Nanobody design against a Kre9/Knh1-like domain

The target is the yeast cell wall synthesis Kre9/Knh1-like N-terminal domain-containing protein from Agaricales.

Target sequence: MFLKSLTALALASFSAARIILQVPTNPVVGAETDINWSSDSASDPQSFTLFLLDANNLPFGLSANFGEVETSTGGTTVTIPSTVHEGQYVLRAVNSTSVDFVFATSPQFDITT

Starting nanobody, numbered sequentially along the chain: QVQLVESGGGLVQAGGSLRLSCAASGISDIIIIMAWYRQDPGKQRALVARIFGERTTAYDDSVKGRFTISRDNAKNTVHLQMNSLKPEDTAVYYCNAIGFTTLDEYWGQGTQVTVSS

Co-folded model of the target and the binder:
């Protein structure tokens, strides 16, 4: 008989960033697009850089840098550059001074013309 | 003015090694991607290796296990350690960099690598 009753979860009391990037509604090349996120952790950064990336070339497929945004605003309006091709993308929230540090990646979505 | 300057090319026998270096100057932006490309006569430049940020790397299949891209702590210098060199590695090698804010692309003038059999 196994003594498996010691299943007490050692909660990792370290709060990782809990930014959740939402898929944009119907994003179109060259058009304004609303990007939204939620944030609900005291350990969330006060700001982050918002990237658009080719979903098939992560992380090198940088297609746009929408710039640094304040986490507390919960959203921003961006223009998808006309240089972006239709295809499959993700959004990433990264540390603005250490871009290897990714706070969030959105689900994959399509951008159309 | 932005300058990328390659060094470390030259003539080497097959099986030998070279270390290429590229120093970027005159860039006020953070450089987010640095890369090495090669160009054969009459062909377009082809990716050899690249590094995103400080440590995320990717390689062309033909050089995996033989070449290593790295970035100095200064963050504006990139290296390509080229081991177990083969005659087919003979090419002009170009340094490439992409800026963080504007995603502007910069190129060096290239350095010749020649591998004799």
């Amino acid at each position: 008989m196994f003594l498996k009753s010691l299943t007490a979860l050692a909660l990792a009391s370290f709060s990782a960033a809990r930014i959740i990037l939402q898929v944009p509604t119907n994003p179109v090349v060259g058009a304004e697009t609303d990007i939204n996120w939620s944030s609900d952790s005291a350990s969330d950064p006060q700001s982050f850089t918002l990237f658009l990336l080719d979903a098939n070339n992560l992380p090198f497929g940088l297609s746009a840098n929408f710039g640094e945004v304040e986490t507390s605003t919960g959203g921003t309006t961006v223009t998808i550059p006309s240089t972006v091709h239709e295809g499959q993308y993700v959004l990433r929230a990264v540390n603005s001074t250490s871009v290897d540090f990714v706070f969030a990646t959105s689900p994959q979505f399509d951008i159309t013309t | 003015q932005v300058q990328l300057v390659e060094s470390g090319g030259g003539l080497v026998q097959a099986g030998g090694s070279l270390r290429l270096s590229c120093a970027a100057s005159g860039i006020s932006d953070i450089i987010i991607i640095m890369a090495w490309y090669r160009q054969d006569p009459g062909k377009q430049r082809a990716l050899v290796a690249r590094i995103f940020g400080e440590r995320t790397t990717a390689y062309d299949d033909s050089v995996k296990g033989r070449f290593t891209i790295s970035r100095d702590n200064a963050k504006n210098t990139v290296h390509l350690q080229m081991n177990s060199l083969k005659p087919e590695d003979t090419a002009v090698y170009y340094c490439n960099a992409i800026g963080f804010t504007t995603l502007d692309e910069y190129w060096g003038q290239g350095t010749q690598v020649t591998v004799s059999s």

All structures here are computed, and every statement about binding rests on a prediction of the interface, not on a measurement.

1. I32M, in CDR1, underperforms the starting design in silico by a wide margin. The original isoleucine rests against a hydrophobic patch formed by target F51, L62 and V99, whereas methionine keeps only L62. A compact, branched side chain probably fills this spot better than a flexible, unbranched one. Binder R55 picks up a backbone hydrogen bond to target D100, but the starting design remains the baseline.

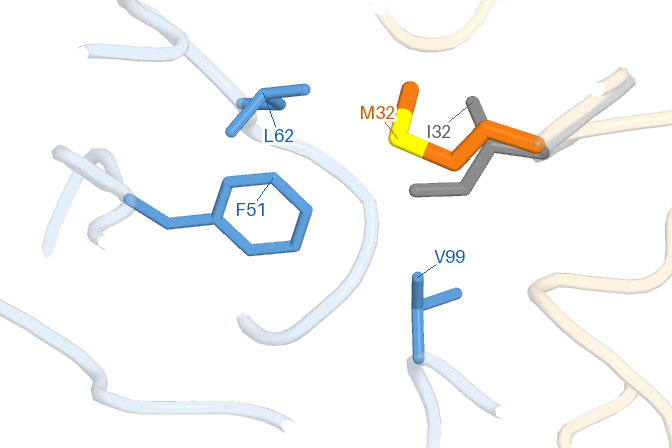
I32M beside target F51, L62 and V99, with the old side chain in gray, the new one in orange and target residues in blue. Dashes in these pictures mark polar contacts in a single prediction; the text counts only contacts that most of the models share.

2. I30P, also in CDR1, outperforms the baseline in silico and is carried forward. Neither isoleucine nor proline makes a stable contact with the target here, so the contacts do not explain the gain. Proline restricts the backbone and may help hold the loop in a shape that presents binder I32 and I33 to the target.

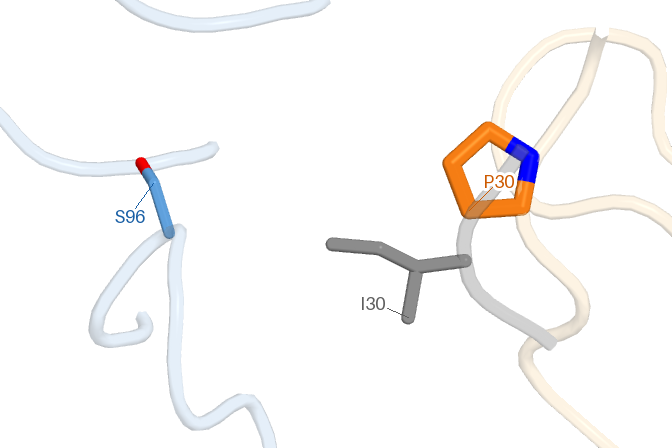
I30P with target S96.

3. F52L/T101R outperforms the I30P design in silico and becomes the baseline. In CDR2, F52 lies against target P59, F60 and V99, and the smaller leucine keeps only F60. In CDR3, T101 grazes target N65, while arginine also brushes G67 and E68. Two other binder residues gain hydrophobic contacts, I33 with target L62 and F100 with target T49. Less bulk at 52 may let both settle closer, and the positive arginine may suit the nearby acidic E68, but the two effects cannot be separated.

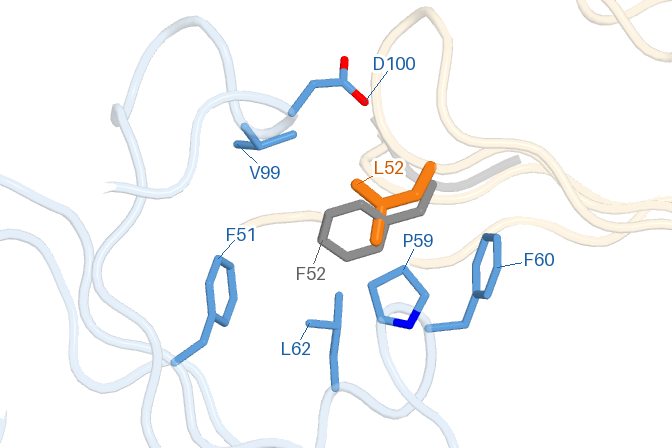
F52L among target F51, P59, F60, L62, V99 and D100.

4. With R50N/L103F, the mutant underperforms heavily in silico and is dropped. R50, in CDR2, hydrogen bonds to target N57 and lies against target F60. The shorter asparagine keeps the F60 contact but loses the hydrogen bond. L103, in CDR3, covers target L62, S63 and A64, and phenylalanine extends this to F51 and N65, while binder F100 loses target T49. The missing hydrogen bond or crowding by the new ring could be responsible. Touching more of the target does not by itself improve a design.

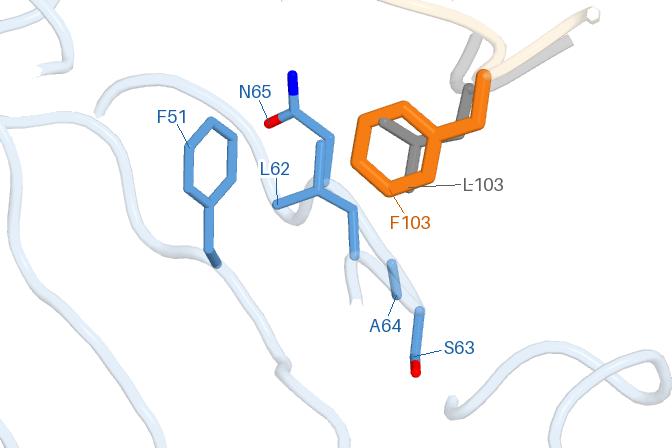
L103F against target F51, L62, S63, A64 and N65.

5. R50D/R101T underperforms in silico, leaving the baseline as it is. Aspartate at 50 still touches target F60, but like asparagine it makes no hydrogen bond to target N57. The return to threonine at 101 gives up the light contacts with target G67 and E68. Because the arginine at 50 has the better-defined role, its loss is the likelier cause, although both mutations remove a positive charge and either could contribute.

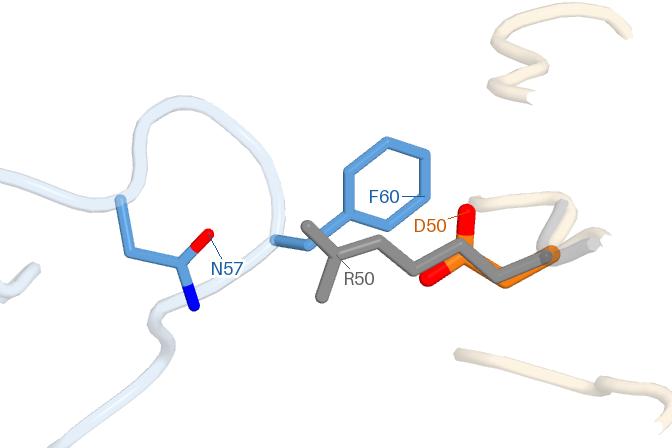
R50D with target N57 and F60.

6. L52F/L103N underperforms by a large margin in silico and is not kept. The restored phenylalanine at 52 reaches target F51, P59 and V99 as well as F60. Asparagine at 103 trades packing along target L62, S63 and A64 for a hydrogen bond to the L62 backbone, probably a poor exchange on this largely nonpolar surface. Binder I33 loses target L62, binder F100 loses target T49 and V99, and binder E54 sits near the like charge of target D100. The I33–L62 and F100–T49 contacts first appeared in the mutant that introduced L52, which fits the idea that a ring at 52 hinders packing elsewhere.

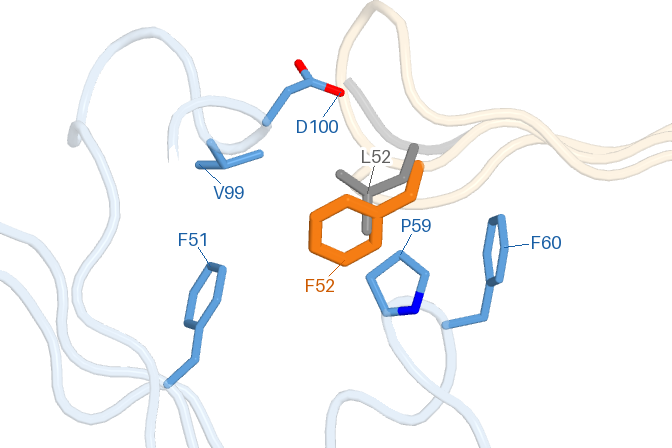
L52F among target F51, P59, F60, V99 and D100.

7. In silico, I32W/I51T severely underperforms the baseline, and both mutations are discarded. Tryptophan meets the same target residues as I32, namely F51, L62 and V99, and position 51 in CDR2 only grazes target F60 with either side chain. The losses appear elsewhere. Binder E54 and T56 lose hydrogen bonds to target D100, and binder I33 loses target L62, although binder L52 gains target P59 and D100. The bulky indole may shift the binder on the target, or threonine may weaken the support that isoleucine gives CDR2.

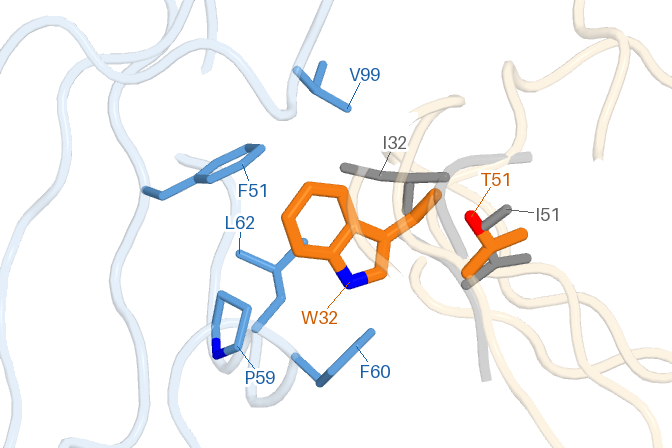
I32W/I51T near target F51, P59, F60, L62 and V99.

8. R50F/L103I greatly underperforms in silico, so the baseline stands. The mutant cannot be placed reliably on the target, and its contacts cannot be read. On chemical grounds, phenylalanine cannot reproduce the hydrogen bond from R50 to target N57. Isoleucine branches closer to the backbone than leucine and may fit less well along target L62, S63 and A64. Which change matters more is unknown.

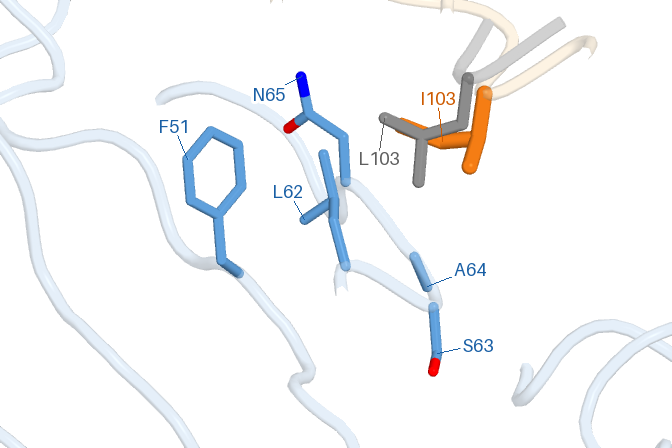
L103I with target F51, L62, S63, A64 and N65.

9. I51M performs about level with the baseline in silico and is not adopted. Methionine, like isoleucine, makes only glancing contact with target F60. Position 51 seems to contribute little directly to the interface and to tolerate another hydrophobic side chain of similar size.

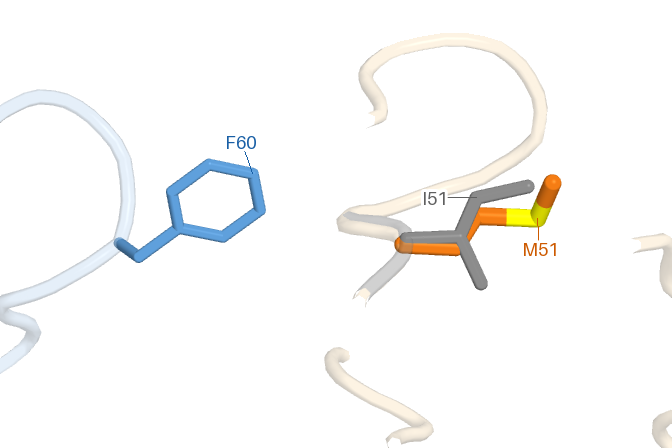
I51M with target F60.

10. E54A/R101K makes little difference in silico, and the baseline keeps E54 and R101. The hydrogen bond from CDR2 position 54 to target D100 uses the binder's backbone, so it survives the change to alanine. Lysine at 101 keeps the positive charge and a light touch on target N65, but no longer reaches G67 or E68. Unless the two effects cancel, neither the glutamate side chain nor the arginine's extra reach counts for much.

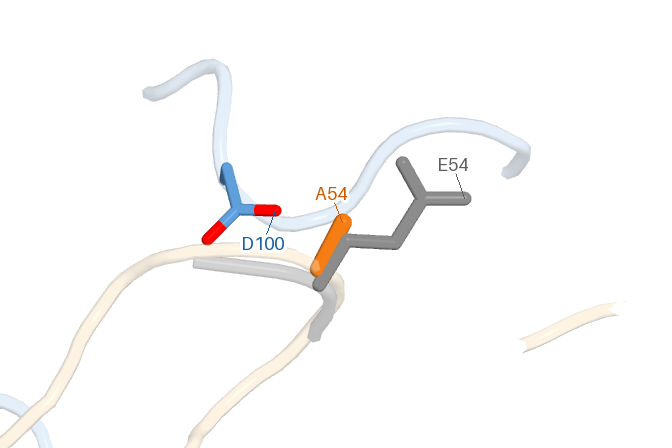
E54A with target D100.

11. R50K/L103F underperforms in silico and is set aside. Lysine preserves the charge at 50 and the contact with target F60, yet it too lacks the hydrogen bond to target N57. F103 again spreads to target F51 and N65, and binder T56 gains a contact with target F60. The loss is smaller than for R50N/L103F, which differs only at position 50. A long, positive side chain therefore seems to do part of arginine's job.

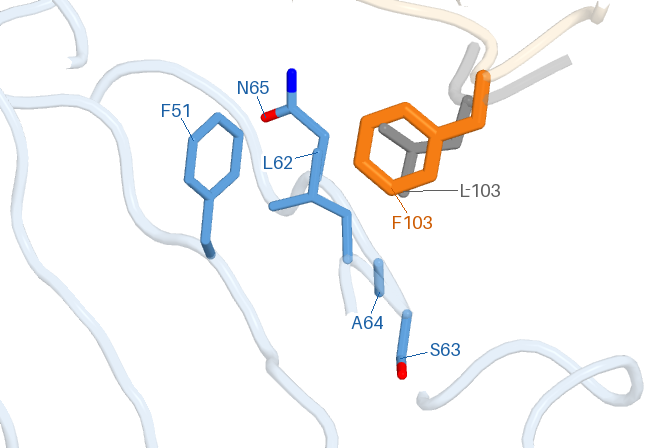
L103F beside target F51, L62, S63, A64 and N65.

12. The I33F/L103Y mutant underperforms drastically in silico and goes no further. No dependable binding arrangement is predicted for it. In the baseline, I33 of CDR1 sits against target F60 and L62, and L103 meets L62 as well. Two aromatic rings around the same target residue may be more than the space allows, but either mutation could be at fault.

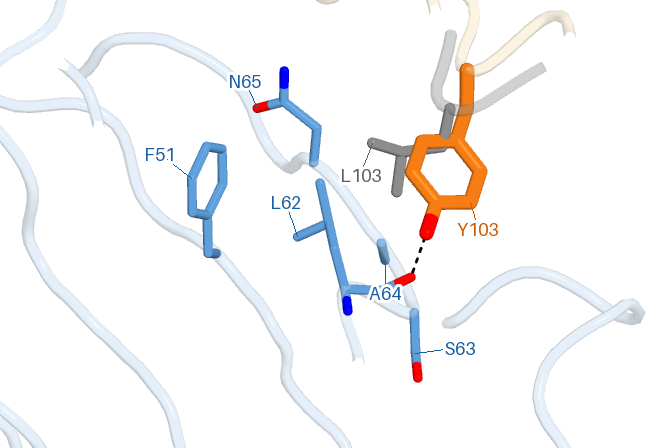
L103Y with target F51, L62, S63, A64 and N65.

13. G53R/F100S also underperforms by a wide margin in silico and is rejected. Its position on the target is uncertain, so any explanation has to come from the baseline. There, binder F100 in CDR3 packs against target T49, F51 and V99, and its backbone hydrogen bonds to target N65. Serine could keep the backbone bond but would remove the ring's hydrophobic surface. G53 in CDR2 lies just beside target V99 and D100, where there may be no room for arginine despite its complementary charge.

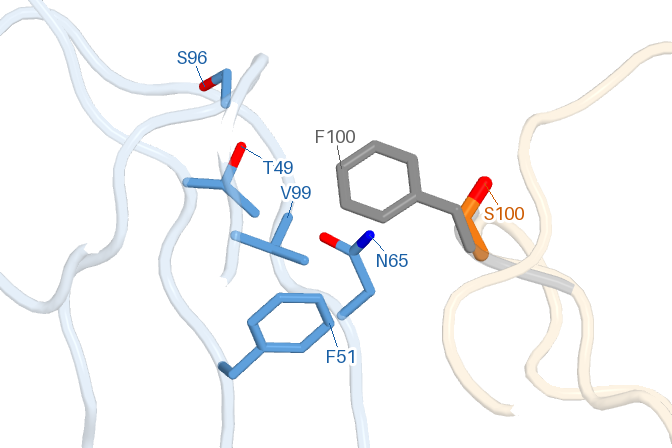
F100S laid onto the baseline's pose, with target T49, F51, N65, S96 and V99.

14. T56S roughly matches the baseline in silico, and threonine stays. T56, in CDR2, hydrogen bonds to target D100 through both backbone and side chain, while serine only skims target P59, F60 and D100. Binder L52 gains target P59, and binder E54 comes near the like charge of target D100. The lost bonds cost little overall, perhaps because the new packing compensates or because such polar contacts gain little over bonding to water.

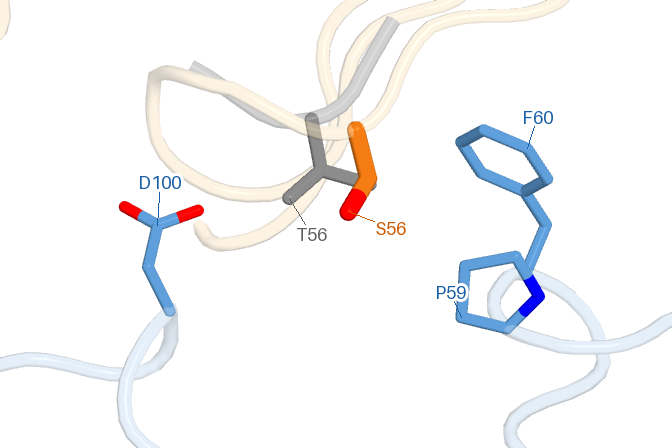
T56S with target P59, F60 and D100.

15. T57I/L103F underperforms the baseline in silico and is not carried forward. Position 57, in CDR2, only brushes target F60 with either side chain. F103 once more adds target F51 and N65, and binder F100 loses target T49, as in R50N/L103F. This time R50 is intact and the accompanying mutation is peripheral, so suspicion falls on F103, although it has not been tested alone.

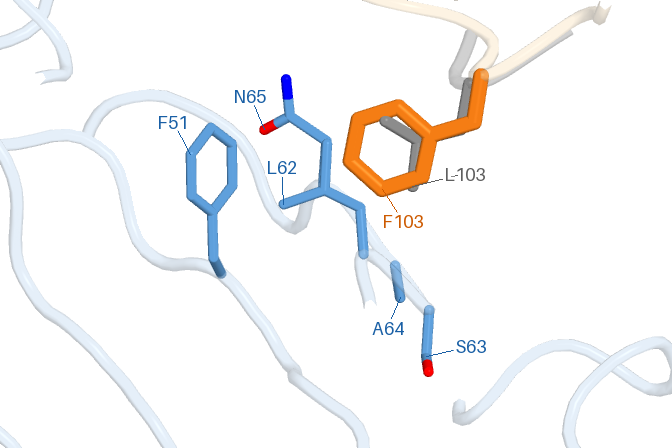
L103F alongside target F51, L62, S63, A64 and N65.

16. A58E/G99L outperforms the baseline in silico and replaces it. In CDR2, glutamate at 58 lies against target F60 just as alanine does, and its longer side chain may cover more of the ring. Position 99, in CDR3, has no lasting contact with the target as either glycine or leucine. Replacing glycine may steady the loop just ahead of binder F100. The contacts offer no clear explanation, and neither mutation can be credited alone.

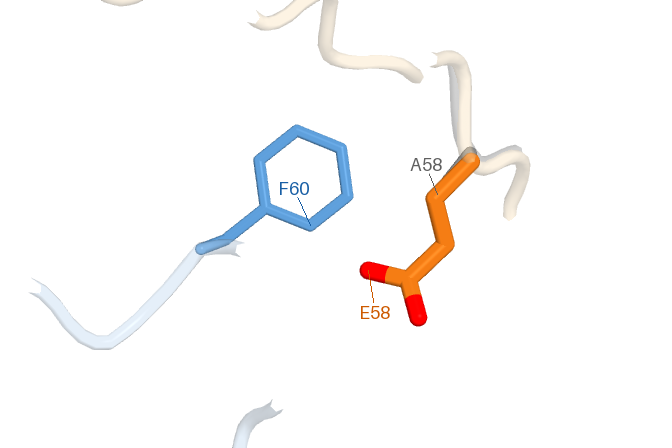
A58E with target F60.

The best design overall carries I30P/F52L/A58E/G99L/T101R. It far outperforms the starting nanobody in silico, and its interface is predicted with confidence.

Final sequence: QVQLVESGGGLVQAGGSLRLSCAASGISDPIIIMAWYRQDPGKQRALVARILGERTTEYDDSVKGRFTISRDNAKNTVHLQMNSLKPEDTAVYYCNAILFRTLDEYWGQGTQVTVSS

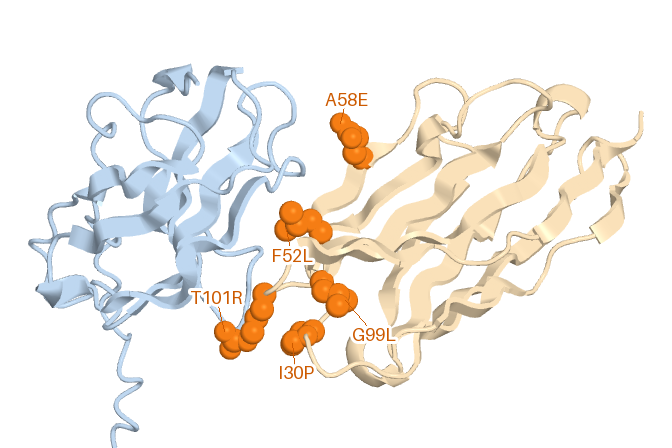
The final complex, with the target in pale blue, the binder in pale orange and the side chains that differ from the start as orange spheres.

The predictions favor a binder that covers the target's hydrophobic surface with closely fitting side chains. Binder I32 sits on target F51, L62 and V99, and does much better there than methionine. Binder F100 supplies an aromatic ring for target T49, F51 and V99, and binder L103 runs along target L62 to N65. Target F60 is surrounded by binder I33, R50, L52 and E58, with I33 also reaching target L62 and L52 reaching target V99.

Polar contacts border this surface. Arginine is the preferred residue at binder position 50, where none of the replacements with a readable structure keeps the hydrogen bond to target N57. The backbone of binder F100 bonds to target N65. Target D100 takes hydrogen bonds from binder E54 and T56 and, in the final design, forms a salt bridge with binder R55. The binder side chains at 51, 54, 56 and 101 appear to allow modest changes. Proline at 30, and leucine at 99 together with E58, are favored even though positions 30 and 99 make no stable target contact, possibly because they shape the loops.

The predictions argue against replacing R50, putting an aromatic ring at binder position 32, 33 or 103, making 103 polar, or removing the ring at 100. These warnings come from paired mutations, so individual blame is uncertain. Across the mutants, the computed interface rewards a good fit more than extra bulk or a wider spread of contacts.